Substitutions in an antibody Fv against FlhE

The target is the flagellar protein FlhE from Pseudomonadaceae: MPGRERASVPLQPPDLARERRLAEVRWRFSLAPSAQVRAWLCHPQRCIELPHNWGRSDALTGLDAGQPLWFRFRLAPRAEPQPVGAIELIVEYR

The starting Fv, numbered sequentially along each chain, is: VH: DVKLVESGGGLVKLGGSLKLSCAASGFTFSDYWMSWVRQTPEKRLELVAVINNDGSNTYYPDTVKGRFTISRDNAQNTLYLQMSSLKSEDTALYYCARLEFIGSFNLSYWGQGTTLTVSS VL: DVVMTQTPLSLPVSLGDQASISCRSSQSYIRYNGGNNLHWYLQKPGQSPKLLIYKVSNRASGVPDRFSGSGSGTDFTLKISRVEAEDLGVYFCSQDLPTSLTFGGGTKLEIK

Co-folded model of the target and the binder:
């Protein structure tokens, strides 16, 4: 049984990202202790699962940097709704 | 009211091991990410380790990766740093620091530090 | 990862002078959540470091308004409009990126 899903508001790229490609992304977000939450970082063409609430990845490398990015969170079944705080996303372009 | 007290520093020979502790009080320890930061004899500051609030994720710079292990006991409000294979460049004053969000993540509370000296 | 370079390494002043400390990062990162996570810390003699300025220009609680921060991209500046004896010590900049936190080498503010 899938748990509840929540998406962040889409994060719009800065103007300097137009005509660029994504390289490495870095993320950080806060959860309550012991929260059972799966997380993804999404581009219109692909989502990648985030194994931890803090990390970096090059798995979106090459995608159009002029597109929005957003987070998706899925609570485990029977988990209480939990706020996700302190979302940070930092993007390297090429 | 926030208090962080480091202990366990001392004199250790090259290649030796030592475990540092940091006792936390005055806040809900399990709500915060914690870190160890060291200050070298030249007064440079270097992040040594970070641990998130439940201990499920950690970070180490390459200089200590594989030799140092950060851990926490949220029931005892204590942060630890296990150090092994110690080198002369590990000689430093080691601070326990709370990582918190106030517009961004930063190190707003630091302990007084405990000194590690590595001798040949 | 990023290298943070501070200048000058030592800044002798007279009380009442204006002081300016520079911090440069080796690369610039783009933040979708806005701003830069460039912070300033002050370590007074015999004390641990304390947060002074966060996110370039925001004063931490209890920090007097004679301290101001500015900058963007790779170049950042801390200014003290009128140095007081309690301002003496070593100033560190830092850049906080997910999976890394790096410090500048420090600038010692001292009496001429």
């Amino acid at each position: 049984m899938p748990g509840r899903e929540r998406a962040s508001v889409p994060l719009q790229p800065p103007d300097l990202a137009r005509e660029r490609r994504l390289a490495e992304v870095r993320w950080r977000f806060s959860l309550a202790p012991s929260a059972q939450v799966r997380a993804w970082l999404c581009h219109p063409q692909r989502c990648i699962e985030l194994p931890h609430n803090w990390g970096r990845s090059d798995a979106l490398t090459g995608l159009d940097a002029g597109q929005p990015l957003w987070f998706r969170f899925r609570l485990a079944p029977r988990a209480e709704p939990q706020p996700v705080g302190a979302i940070e996303l930092i993007v390297e372009y090429r | 009211d926030v208090k962080l007290v480091e202990s366990g520093g001392g004199l250790v020979k090259l290649g030796g091991s030592l475990k540092l502790s940091c006792a936390a009080s005055g806040f809900t320890f399990s709500d915060y990410w914690m870190s160890w930061v060291r200050q070298t004899p030249e007064k440079r500051l270097e992040l040594v380790a970070v641990i998130n609030n439940d201990g499920s994720n950690t970070y180490y710079p390459d200089t200590v990766k594989g030799r140092f292990t950060i851990s926490r006991d949220n029931a005892q409000n204590t942060l630890y740093l296990q150090m092994s294979s110690l080198k002369s460049e590990d000689t430093a004053l080691y601070y326990c620091a709370r990582l918190e969000f106030i517009g961004s993540f930063n190190l707003s509370y630091w302990g007084q530090g405990t000194t590690l000296t590595v001798s040949s | 990862d990023v290298v943070m370079t501070q200048t000058p390494l030592s800044l002798p002043v007279s009380l009442g002078d204006q002081a300016s400390i520079s911090c440069r990062s080796s690369q610039s990162y783009i933040r979708y959540n806005g701003g830069n996570n460039l912070h300033w810390y002050l370590q007074k003699p015999g004390q641990s470091p304390k947060l002074l300025i966060y996110k370039v220009s925001n004063r931490a609680s209890g920090v007097p308004d004679r301290f101001s921060g500015s900058g963007s991209g790779t170049d950042f500046t801390l200014k003290i409009s009128r140095v007081e004896a309690e301002d003496l010590g070593v100033y560190f900049c830092s850049q906080d990126l997910p999976t890394s936190l790096t410090f500048g080498g420090g600038t010692k503010l001292e009496i001429k």

All structures here are computer models, and all binding effects are predicted from them rather than measured.

Mutant 1. Light-chain D96Q replaces an acid in CDR-L3 with a neutral amide. The starting design has no reliable placement on the target, so D96 has no known partners. The change seems to hurt predicted binding. The mutant cannot be placed either, which leaves the loss unexplained.

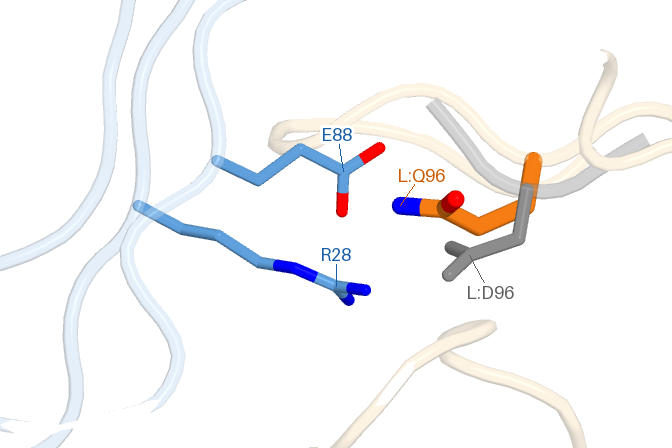
Light-chain D96Q with target R28 and E88, showing the old side chain in gray, the new one in orange and target residues in blue. Each close-up shows one of several predicted models, with close polar atoms joined by dashes; a bond that most other predictions lack is treated as absent in the text.

Mutant 2. Light-chain T99F puts an aromatic ring in place of a small CDR-L3 hydroxyl residue whose contacts are unknown. Predicted affinity probably sinks below that of the starting design. The pose remains uncertain and offers no reason.

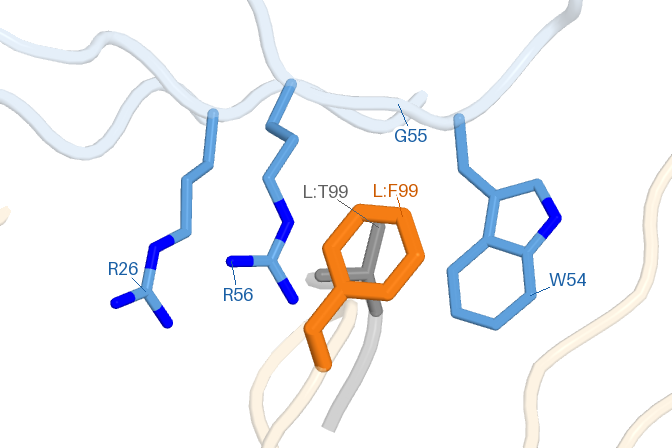
Light-chain T99F with target R26, W54, G55 and R56.

Mutant 3. Light-chain D96R and L97V reverse a charge and shorten its hydrophobic neighbor, both without established contacts. My read of the prediction is a probable loss in affinity. With no dependable pose and two substitutions, neither can be singled out.

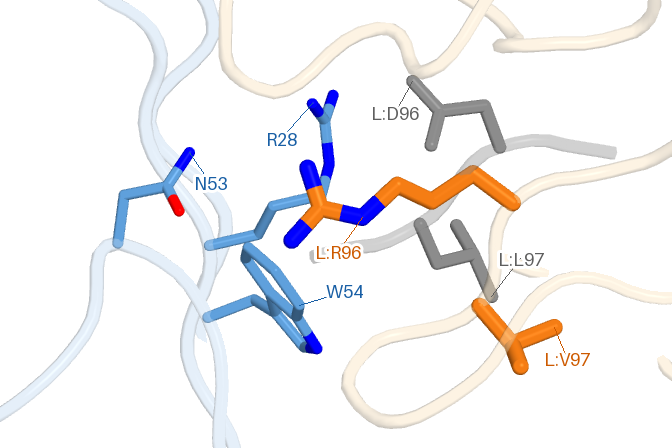
Light-chain D96R and L97V with target R28, N53 and W54, the old binder laid onto the new pose.

Mutant 4. Light-chain P98M swaps a rigid CDR-L3 proline, also without known partners, for a flexible side chain. Predicted binding remains comparable. No trustworthy pose emerges, and the proline stays.

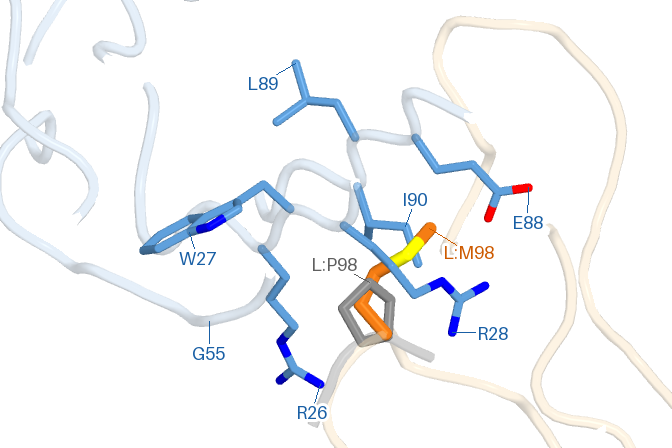
Light-chain P98M with target R26, W27, R28, E88 and I90.

Mutant 5. Light-chain D96G removes the still unplaced aspartate side chain altogether. When it is introduced, predicted binding declines. The pose is again unresolved, but every mutant lacking D96 has fared worse, suggesting that the aspartate is useful.

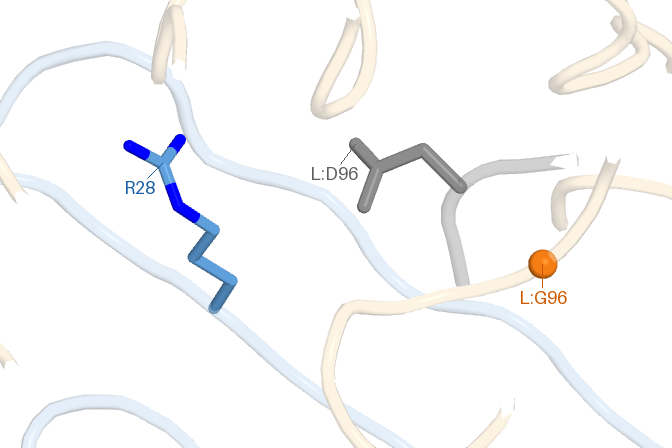
Light-chain D96G with target R28.

Mutant 6. Light-chain Y32F removes the hydroxyl from a CDR-L1 tyrosine with no assigned contacts. This variant is predicted to bind worse. The hydroxyl may matter, though the uncertain pose cannot show how. The starting design remains the best so far.

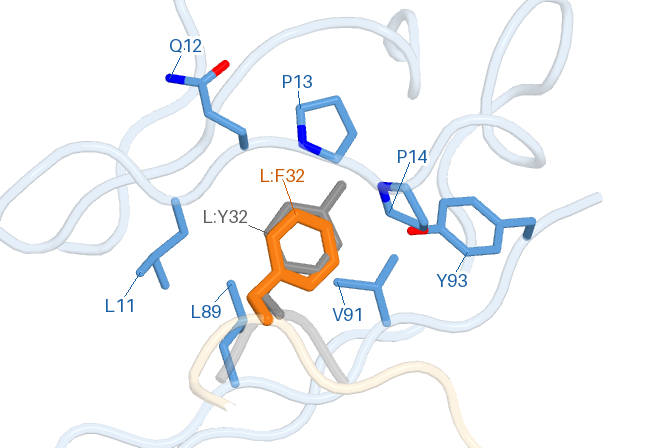
Light-chain Y32F with target L11, P14, L89, V91 and Y93.

Mutant 7. Light-chain R31M replaces a charged CDR-L1 residue, its partners likewise unknown, with a nonpolar one. The change seems to help predicted binding, and it is carried forward. The Fv now has a credible pose, with M31 against target E88 and I90. Methionine plausibly suits the hydrophobic face of this strand better than a charge that is costly to bury.

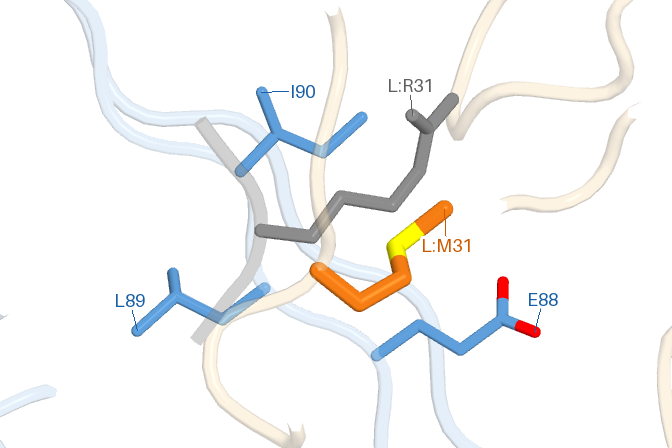
Light-chain R31M with target E88, L89 and I90.

Mutant 8. Heavy-chain W33Y shrinks a CDR-H1 ring that lies against target R28, F29, S30, N53 and W54. Predicted affinity probably rises above that of the best design so far, and the substitution is kept. Y33 hydrogen-bonds to target N53 and still contacts W54. Heavy-chain N53 and S56 gain hydrogen bonds to the target's P33 backbone and H52 respectively, and heavy-chain F105 reaches W54, although some other contacts lapse. The smaller ring may let the heavy chain settle into a better fit.

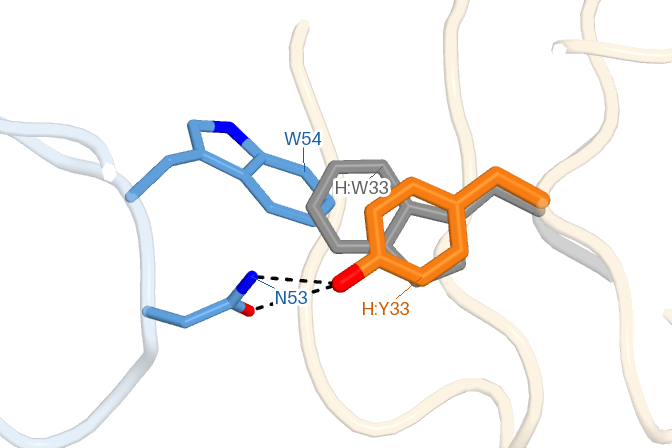
Heavy-chain W33Y with target N53 and W54, the old binder laid onto the new pose.

Mutant 9. Heavy-chain Y33A and V50N alter two residues touching target W54: the tyrosine that also bonds to target N53, and a CDR-H2 valine. I read the prediction as a large loss in affinity. Both new residues still touch W54, but the tyrosine's hydrogen bond is gone and nearby bonds rearrange. Less hydrophobic cover for W54 is a likely cause, though the two substitutions cannot be separated.

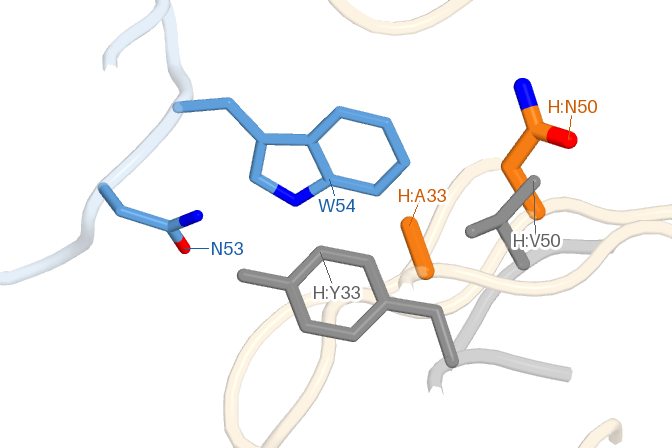
Heavy-chain Y33A and V50N with target N53 and W54.

Mutant 10. Heavy-chain N57F is paired with light-chain N33F. N57, in CDR-H2, rests on target H52 and W54 and hydrogen-bonds to the W54 backbone, while N33, in CDR-L1, only grazes target L11 and I87. Predicted binding deteriorates. F33 presses more fully on L11 and I87, and light-chain Y32 gains contact with target Q12 to P14. F57 keeps its packing but cannot make the hydrogen bond, and two other CDR-H2 bonds vanish. These losses may outweigh the added packing.

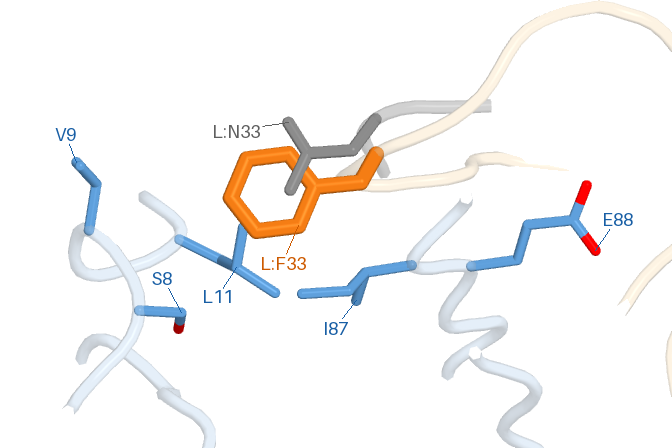
Light-chain N33F with target V9, L11, I87 and E88.

Mutant 11. Light-chain T99I removes the hydroxyl from a threonine that now touches target G55 and hydrogen-bonds to R56. When it enters the best design so far, predicted binding declines sharply. The model no longer places the Fv reliably, so the lost hydrogen bond is only a possible cause.

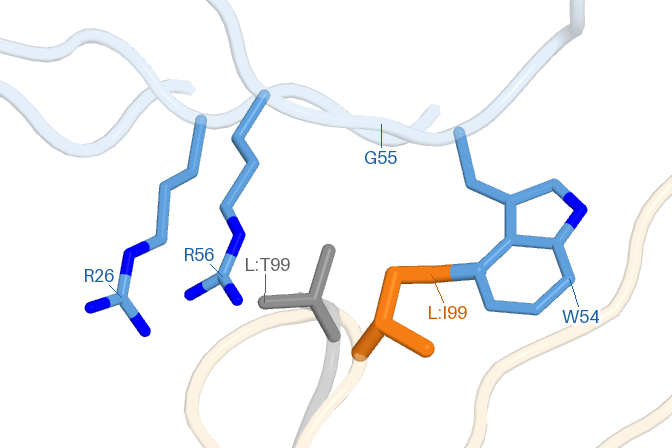
Light-chain T99I with target R26, W54, G55 and R56.

Mutant 12. Heavy-chain F101W and light-chain N33Y enlarge two side chains. F101, in CDR-H3, contacts target F29 and S30, and N33 skims target L11 and I87. This variant is predicted to bind better, and both substitutions are carried forward. W101 lies along the target's L31, A32 and P33 loop. Y33 packs against L11 and I87, and its backbone hydrogen-bonds to that of target L89, as in strand pairing. Both rings plausibly cover more nonpolar surface, but neither can be credited alone.

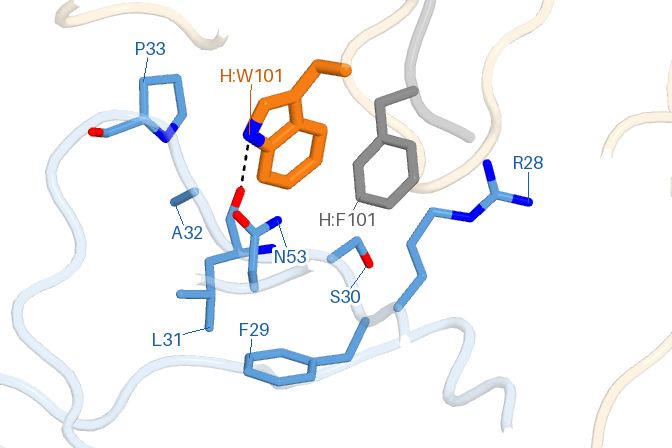
Heavy-chain F101W with target F29, S30, L31, A32 and P33.

Mutant 13. Light-chain D96E lengthens an acid that now holds target R28 through both a salt bridge and a hydrogen bond from its own backbone. The change seems to hurt predicted binding badly. E96 keeps the salt bridge but loses the backbone bond, and heavy-chain contacts with target P33 and W54 drop away. The extra methylene probably shifts the fit, so charge alone appears insufficient.

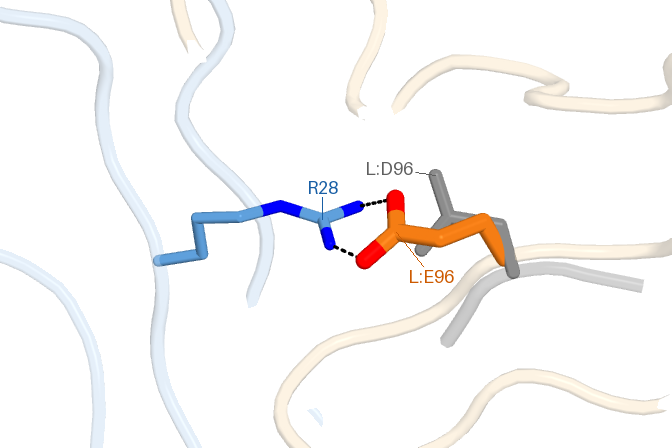
Light-chain D96E with target R28.

Mutant 14. Light-chain T99I returns, now alongside heavy-chain W101 and light-chain Y33, with T99 still touching target G55 and bonding to R56. Predicted affinity probably stays level with that of the best design so far, so T99 is retained. I99 gives up the hydrogen bond but packs against target R26, W54, G55 and R56, perhaps an even trade. The contrast with mutant 11 suggests that an interface better anchored elsewhere can absorb this substitution.

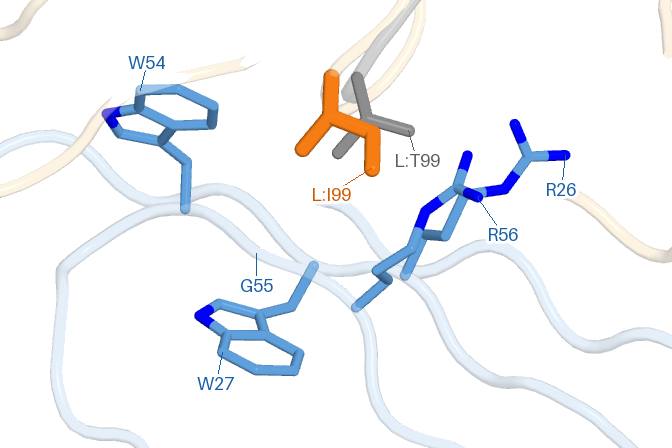
Light-chain T99I with target R26, W27, W54, G55 and R56.

Mutant 15. Light-chain T99K puts a long, positive side chain at the same contact with target G55 and R56. My read of the prediction is a steep drop in affinity. No reliable pose survives. Repulsion from target R26 and R56 is a reasonable guess, given that neutral isoleucine is tolerated in this background.

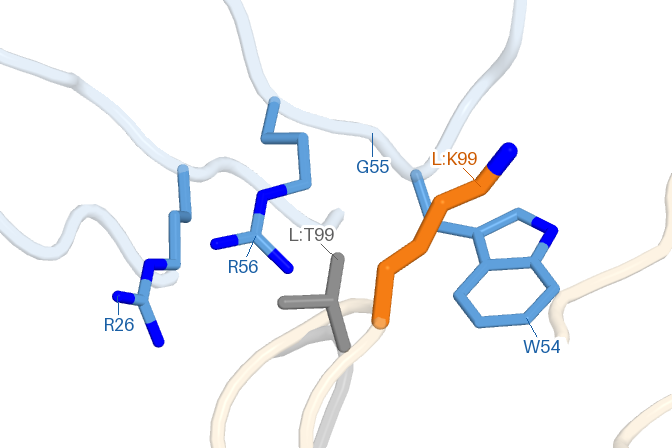
Light-chain T99K with target R26, W54, G55 and R56.

Mutant 16. Light-chain I30A trims a CDR-L1 side chain that only brushes target I90. Predicted binding improves, and the substitution is kept. A30 sits against target E92 and Y93, its backbone hydrogen-bonding to E92, while light-chain Y33 gains packing on target L89 and V91. Removing bulk probably lets the loop lie closer along this strand.

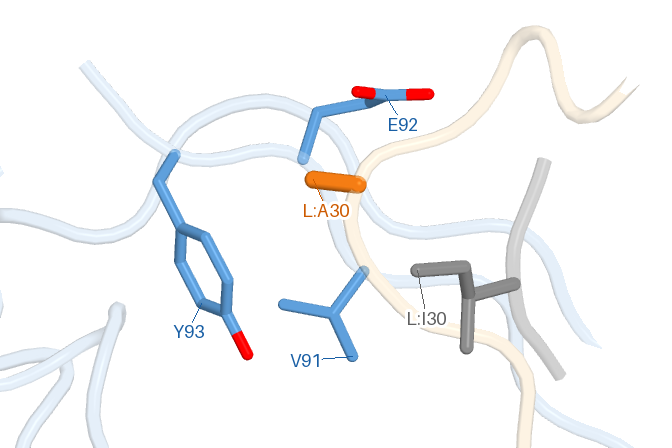
Light-chain I30A with target V91, E92 and Y93, the old binder laid onto the new pose.

Mutant 17. Heavy-chain N57D turns the amide that contacts target H52 and W54, and bonds to the W54 backbone, into an acid. With it introduced, predicted binding declines steeply. D57 retains only H52, and the hydrogen bonds from heavy-chain N53 to target P33 and from light-chain A30 to target E92 also disappear. Like phenylalanine in mutant 10, aspartate lacks a side-chain hydrogen-bond donor, which may be what the W54 backbone needs.

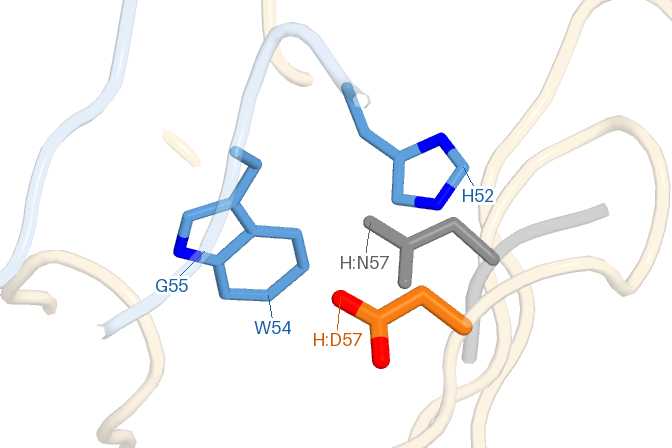
Heavy-chain N57D with target H52, W54 and G55.

The best design overall is mutant 16, which carries heavy-chain W33Y and F101W with light-chain I30A, R31M and N33Y. It has a confidently modelled interface and is predicted to bind far better than the start.

Its sequence is: VH: DVKLVESGGGLVKLGGSLKLSCAASGFTFSDYYMSWVRQTPEKRLELVAVINNDGSNTYYPDTVKGRFTISRDNAQNTLYLQMSSLKSEDTALYYCARLEWIGSFNLSYWGQGTTLTVSS VL: DVVMTQTPLSLPVSLGDQASISCRSSQSYAMYYGGNNLHWYLQKPGQSPKLLIYKVSNRASGVPDRFSGSGSGTDFTLKISRVEAEDLGVYFCSQDLPTSLTFGGGTKLEIK

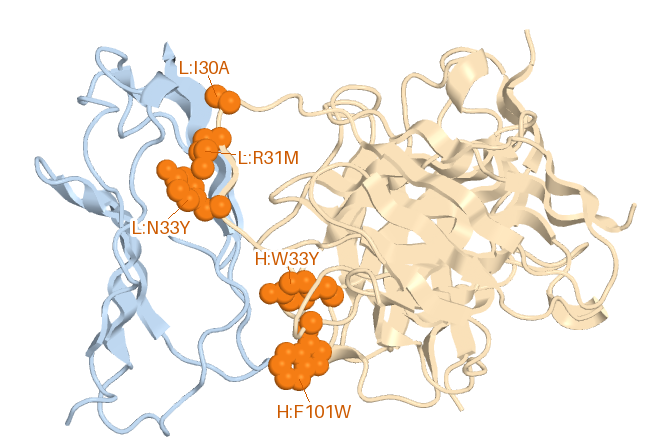
The final complex, with the target in pale blue, the binder in pale orange and side chains that differ from the start as orange spheres.

Against FlhE, the predictions favor a CDR-L1 that runs closely along the target strand from E88 to Y93. That means a small residue at light-chain 30 and methionine at 31, which ends up against target P14 and Y93 and pairs its backbone with V91. Light-chain Y32 offers a hydroxyl to target E88, and Y33 covers L11, L89 and V91. In CDR-L3, they favor aspartate at 96 for target R28 and a neutral threonine at 99, where isoleucine is tolerated only in the later background. Light-chain P98 nestles among target R26 to R28, E88 and I90, though its one replacement, made before the pose was settled, is neutral.

On the heavy chain, the predictions favor surrounding target W54 with Y33, V50 and F105, keeping the N57 amide for its backbone, and laying W101 over the target's L31 to P33 loop. They disfavor bulk at light-chain 30, positive charge at light-chain 31 or 99, replacing light-chain D96 even with glutamate, an acid at heavy-chain 57, and thinning the nonpolar cover around target W54.